Q: The target is large ribosomal subunit protein uL24 from Deferribacterales: MNVKLKLKTDDPVIVTTGKDKGTKSKVVKLDKADGKVICENVNVSKKHMKPNQFNPDGGIMDKPMPLNISNVAYYCSKCSKGVKLGIKVLESGKKVRFCRSCGEIIDKD

The starting minibinder is: MDREFERLMRREYRRARSPEEKFAVVFRFMRELRKRKDSSDYWYLMYELFEMYEEAEREYRRQ

The two are predicted to dock like this:
Amino acid sequence: MNVKLKLKTDDPVIVTTGKDKGTKSKVVKLDKADGKVICENVNVSKKHMKPNQFNPDGGIMDKPMPLNISNVAYYCSKCSKGVKLGIKVLESGKKVRFCRSCGEIIDKD
Amino acid sequence: MDREFERLMRREYRRARSPEEKFAVVFRFMRELRKRKDSSDYWYLMYELFEMYEEAEREYRRQ
């Protein structure tokens, strides 16, 4: 299974397909095994919660639903667009991510 | 980052001994979380609370 393993929590992303296409967001949670991602205020579904003794008011809640990771791309501020990431090995032997469009190293630690 | 909120949320959920108590925990924390919709952790925590709710609902149906 070739999932998009290069994304990390807190990465800036842009939605590339669907009703939220063009929305800039941030990765909240990744499910690498299923190739799914949760992004801030993206793919939000309204859930009707019925009143009961534990939630007597009930109500409609906004549930963030998983996106297919193929529907988002890392947002490179230098390129001002969604990009593909690559992995390169520094002289120290450390692996870092880089923007395949402009070459900018993403991991600045 | 609402690390203390998350720690309390998970601790209270873990302490709950029945689906009914788990529902009470989830709804209490959902109400508190809605007061802070501008928090950077809002969507993460709401997702986690919904996962807890669905788990408790499955347990409740098995009773």

A: All structures and changes in binding described here are computed, and none has been confirmed by measurement.

Q: What happens when the binder's phenylalanine 27 goes to leucine, tryptophan 43 to glutamine and tyrosine 53 to valine?

A: Predicted affinity falls. Originally, Phe27 on helix 2 lies against the target's Met49, Phe54 and Asn55. On helix 3, Trp43 covers the target's Glu40, Asn41, Val44, Asp62 and Pro64, while Tyr53 meets its Met49. The variant has no reliable pose, perhaps because so much aromatic surface disappears.

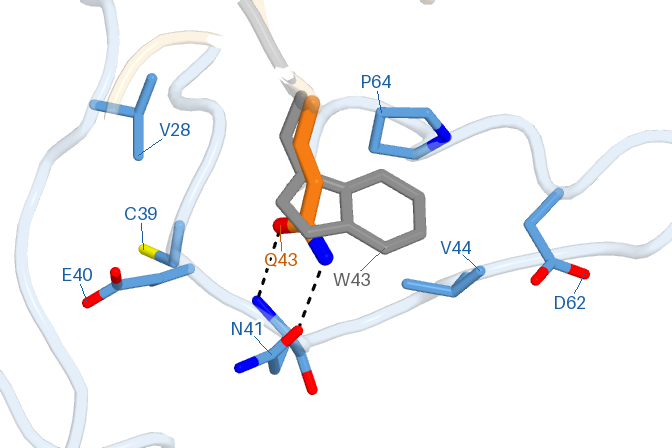
Tryptophan 43 to glutamine near target Glu40, Val44 and Pro64, with the old side chain gray, the new one orange and target residues blue. The close-ups each come from a single predicted structure, whose polar contacts are dashed; a bond that most other predictions lack is treated as absent in the text.

Q: What about binder phenylalanine 23 to methionine?

A: The modelled interface improves. Phe23 rests on the target's loop residue Phe54, whereas methionine only grazes its Asn52. The gains lie further along helix 2: binder Phe27 reaches target Gly58 and Met61, and binder Arg34 hydrogen-bonds to the backbone of target Ile60. A flexible side chain may let the helix settle closer. This becomes the working design.

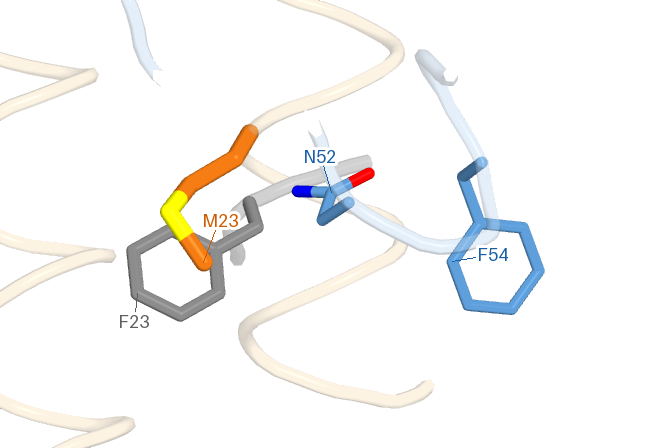
Phenylalanine 23 to methionine beside target Asn52 and Phe54.

Q: And phenylalanine 27 to tyrosine with phenylalanine 50 to leucine?

A: Predicted binding is weaker. In the working design, Phe27 touches the target's Met49, Asn55, Gly58, Gly59 and Met61, and Phe50 on helix 3 sits on its strand residues Lys47, Met49 and Met61 through Lys63. Leucine may be too small for that patch, but the new pose is too uncertain to tell.

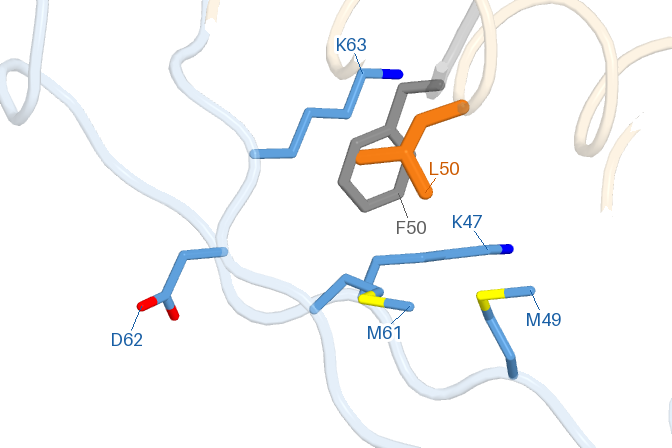
Phenylalanine 50 to leucine among target Lys47, Met49, Met61 and Lys63.

Q: Suppose phenylalanine 27 goes to lysine, again with phenylalanine 50 to leucine?

A: Computed binding goes down sharply, and no dependable pose emerges. This variant differs from the previous one only at binder position 27, so lysine suits that site less than tyrosine. A charge is probably unwelcome against the target's Met49 and Met61.

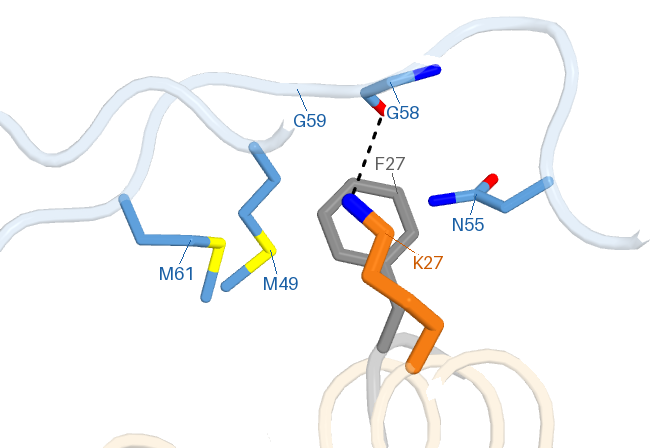
Phenylalanine 27 to lysine near target Met49, Asn55 and Met61.

Q: How do glutamate 20 to lysine and methionine 23 to histidine fare?

A: The modelled interface deteriorates. On helix 2, Glu20 touches target Phe54 and Met23 brushes target Asn52, but neither replacement holds a contact. Binder Phe27 picks up Asn52, while the helix loses the contacts with target Gly58, Ile60 and Met61 that came with Met23. Either mutation could be responsible.

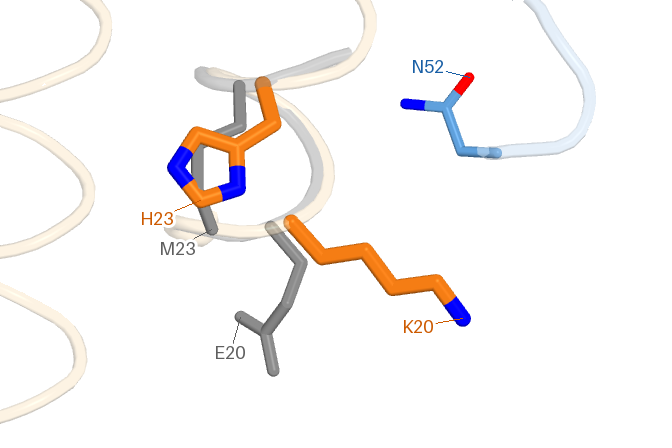
Glutamate 20 to lysine and methionine 23 to histidine near target Asn52, with the old binder laid onto the new pose.

Q: What comes of phenylalanine 27 to tyrosine with phenylalanine 50 to tryptophan?

A: Predicted affinity rises, and both mutations enter the working design. The new rings keep their hold on the target's Met49 and Met61, and each adds a hydrogen bond to its backbone: Tyr27 at Gly58, Trp50 at Asp62. Binder Glu20 also gains a backbone hydrogen bond with target Asn52, and binder Met46 meets target Met61, though binder Tyr44 eases off target Val28.

Tyr27 fared worse alongside Leu50, so tryptophan is favored over leucine there, plausibly for its broad ring and NH donor. Neither mutation's gain over phenylalanine is isolated.

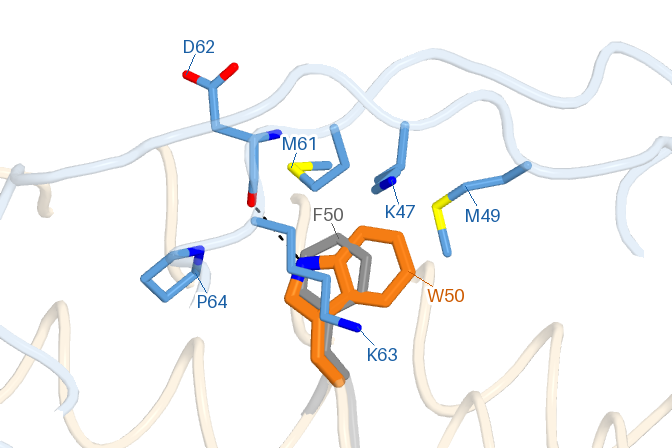
Phenylalanine 50 to tryptophan among target Lys47, Met49, Met61, Asp62 and Lys63.

Q: What about glutamate 20 to methionine, alanine 24 to valine and methionine 30 to isoleucine, all on helix 2?

A: Predicted binding is much weaker. Met20 and Val24 still touch target Phe54, but position 20 loses its hydrogen bond and packing with target Asn52. Met30 lies across the target's Met49 and Met61, whereas the shorter, branched isoleucine hardly reaches Met61. A new salt bridge from binder Arg31 to target Asp57 does not make up the difference.

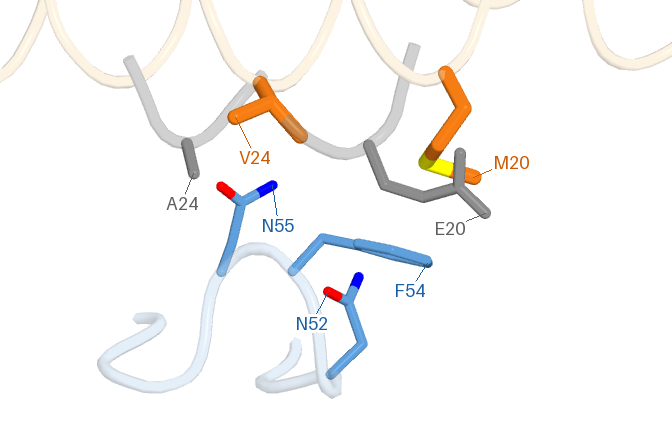
Alanine 24 to valine and glutamate 20 to methionine near target Asn52, Phe54 and Asn55.

Q: And changing glutamate 20, tryptophan 50 and tyrosine 53 each to phenylalanine?

A: Computed binding drops steeply. The originals engage the target's Asn52 loop, Asp62 backbone and Met49, respectively. Phenylalanine cannot donate Trp50's hydrogen bond, which may contribute, but without a trustworthy pose the cause stays open.

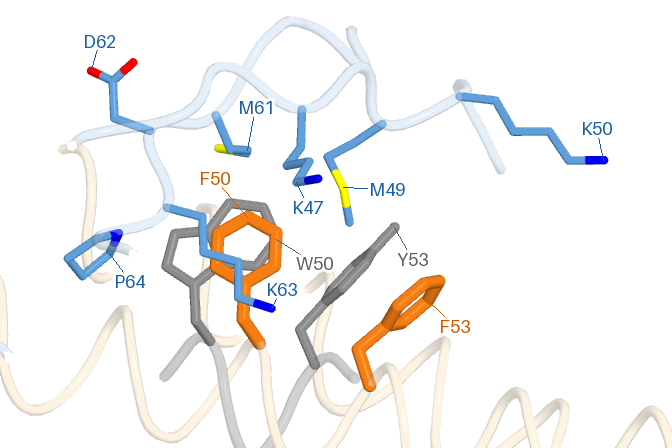
Tryptophan 50 and tyrosine 53 to phenylalanine near target Met49, Met61 and Asp62.

Q: What does tyrosine 53 to aspartate do alone?

A: Predicted affinity falls. The tyrosine leans on target Met49, while aspartate finds no lasting partner. Binder Tyr27 and Met46 also lose target Met61, despite new hydrogen bonds elsewhere, such as binder Tyr42 to target Asp62. A short, charged side chain seems a poor cover for methionine.

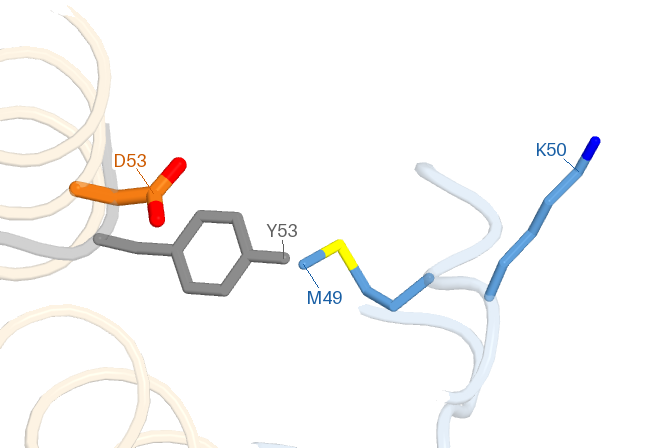
Tyrosine 53 to aspartate beside target Met49 and Lys50.

Q: How about tryptophan 43 to lysine, methionine 46 to asparagine and glutamate 54 to aspartate?

A: This variant is far inferior by the score, and its pose is uncertain. In the working design, these helix 3 residues cover target Val44 and Pro64, touch target Met61 and form a salt bridge with target Lys63, respectively. Making the hydrophobic residues polar while shortening the acid could disturb any of these.

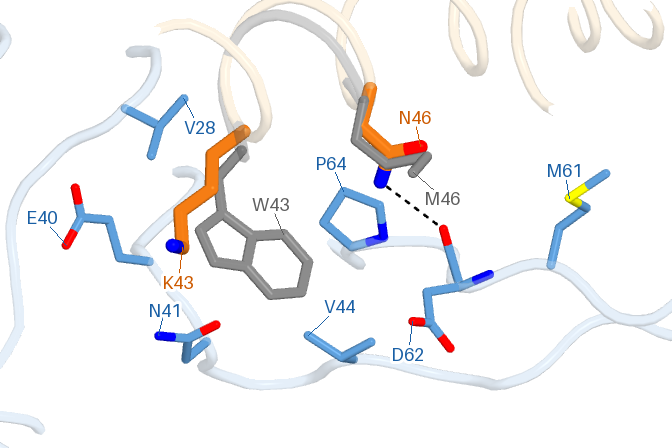
Tryptophan 43 to lysine and methionine 46 to asparagine near target Val44, Met61 and Pro64.

Q: And tryptophan 43 to leucine with methionine 46 to tyrosine?

A: The modelled interface deteriorates badly. Leu43 touches the target's Val28 and Glu40 but gives up its Asn41, Val44 and Pro64. Tyr46 keeps target Met61 and adds a hydrogen bond to the backbone of target Asp62. That bond may not repay the lost tryptophan surface, or the larger ring may bring its own cost.

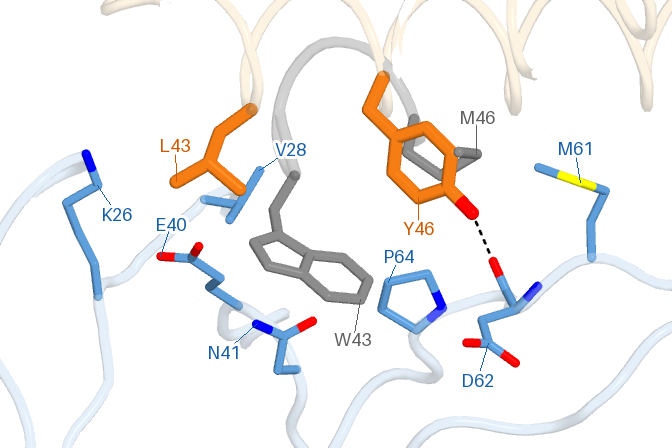
Tryptophan 43 to leucine and methionine 46 to tyrosine near target Val28, Glu40, Met61 and Asp62.

Q: What follows from glutamate 57 to glutamine?

A: Predicted binding is essentially unchanged, so the working design stays. Glu57 on helix 3 only skims target Lys50, and glutamine makes no persistent contact. This peripheral charge appears to matter little.

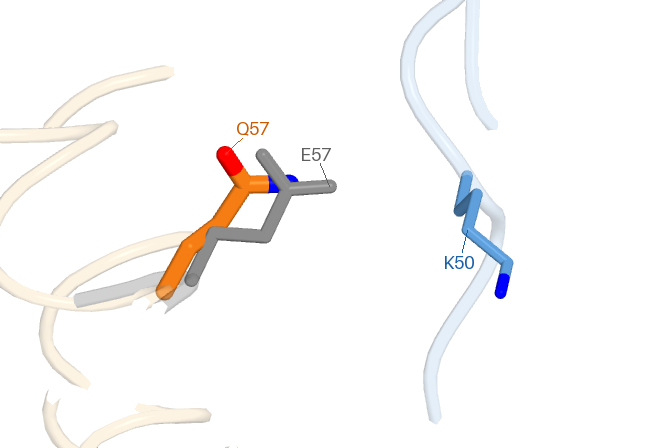
Glutamate 57 to glutamine beside target Lys50.

Q: What about tryptophan 43 to leucine with glutamate 48 to tryptophan?

A: Predicted affinity falls a long way. Leu43 keeps the target's Glu40, Val44 and Pro64 but loses its Asn41. On the same helix, Glu48's salt bridge to target Lys29 vanishes, and Trp48 finds no stable partner. Binder Lys37 also nears the like-charged target Lys46. Both Leu43 variants fare badly, which casts suspicion on leucine without isolating it.

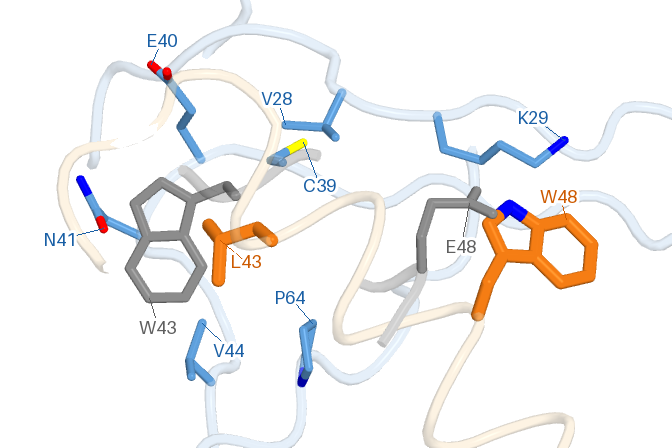
Tryptophan 43 to leucine and glutamate 48 to tryptophan near target Lys29, Glu40, Val44 and Pro64.

Q: And tryptophan 43 to methionine with glutamate 48 to aspartate?

A: Computed binding goes down. Met43 retains the tryptophan's partners and adds target Val28, while Asp48 keeps the bridge to target Lys29. Binder Glu20 loses its hydrogen bond with target Asn52, but the local contacts don't explain the decline. A broad, rigid ring may fit better than a flexible chain.

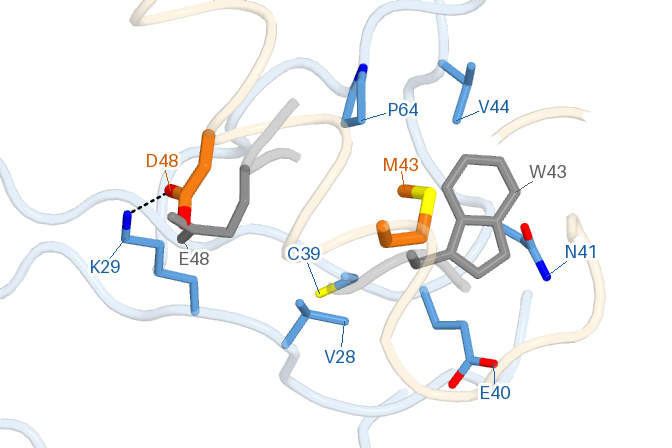
Tryptophan 43 to methionine and glutamate 48 to aspartate near target Val28, Lys29, Val44 and Pro64.

Q: What happens with glutamate 20 to glutamine, glutamate 21 to valine and tyrosine 27 to threonine?

A: Predicted binding weakens. Binder positions 20 and 21 let go of the target loop carrying Asn52 and Phe54. Thr27 still meets the target's Met49 and Asn55, but loses its Gly59, Met61 and the hydrogen bond to Gly58. Threonine has a hydroxyl but apparently lacks tyrosine's reach.

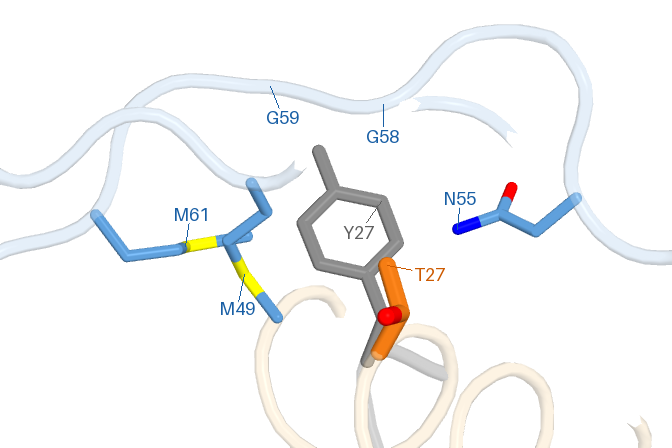
Tyrosine 27 to threonine near target Met49, Asn55, Gly58 and Met61.

Q: How do leucine 8 to arginine, tyrosine 44 to lysine and arginine 61 to alanine fare?

A: Predicted affinity rises, and the working design takes all three. Binder positions 8, on helix 1, and 61, on helix 3, have no regular target contact before or after. Lys44, like the tyrosine, just brushes target Val28. Binder Trp50 adds packing against target Asp62, but the contacts give no clear explanation for the gain.

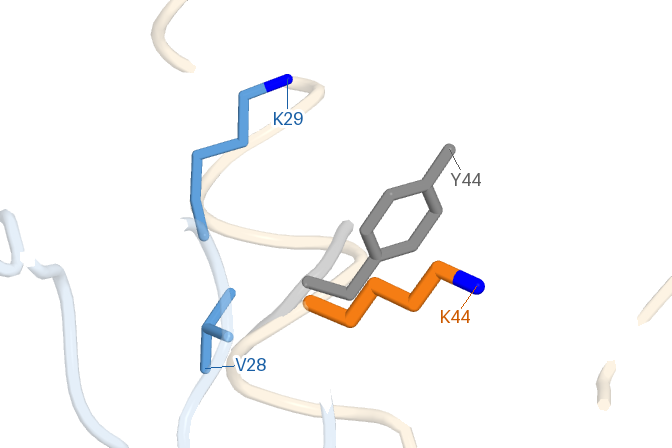
Tyrosine 44 to lysine beside target Val28 and Lys29.

Q: Which design comes out best overall?

A: That working design, which carries Arg8, Met23, Tyr27, Lys44, Trp50 and Ala61. Its modelled interface is confident, and its predicted binding is far stronger than the starting design's: MDREFERRMRREYRRARSPEEKMAVVYRFMRELRKRKDSSDYWKLMYELWEMYEEAEREYARQ

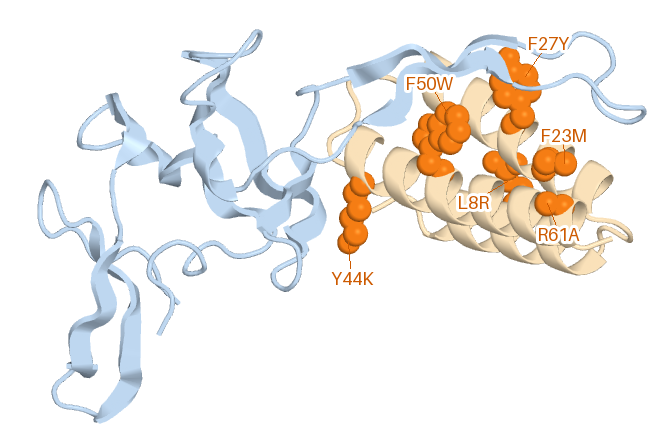
The final complex, with the target pale blue, the binder pale orange and side chains that differ from the start as orange spheres.

Q: What does this target want from a binder?

A: The predictions favor large aromatic and hydrophobic side chains around the target's Met49 and Met61, supplied by binder Tyr27, Met30, Met46, Trp50 and Tyr53. Hydrogen bonds to the target's backbone accompany that packing, from binder Trp50 to Asp62 and binder Arg34 to Ile60. Nearby, tryptophan is the favored choice at binder position 43, over target Val44 and Pro64, and binder Tyr47 covers target Val28, Lys29 and Ile38.

At the edges, the best model sets binder Glu20, Glu21 and Ala24 against the target's Phe54 loop, with methionine preferred at binder position 23. Salt bridges join binder Lys37 to target Asp62 and binder Glu54 to target Lys63.

The predictions disfavor smaller or charged replacements at binder positions 27, 43, 50 and 53, although most of that evidence comes from combined mutations. A new hydrogen bond or salt bridge is not enough to rescue the variants that give up this packing.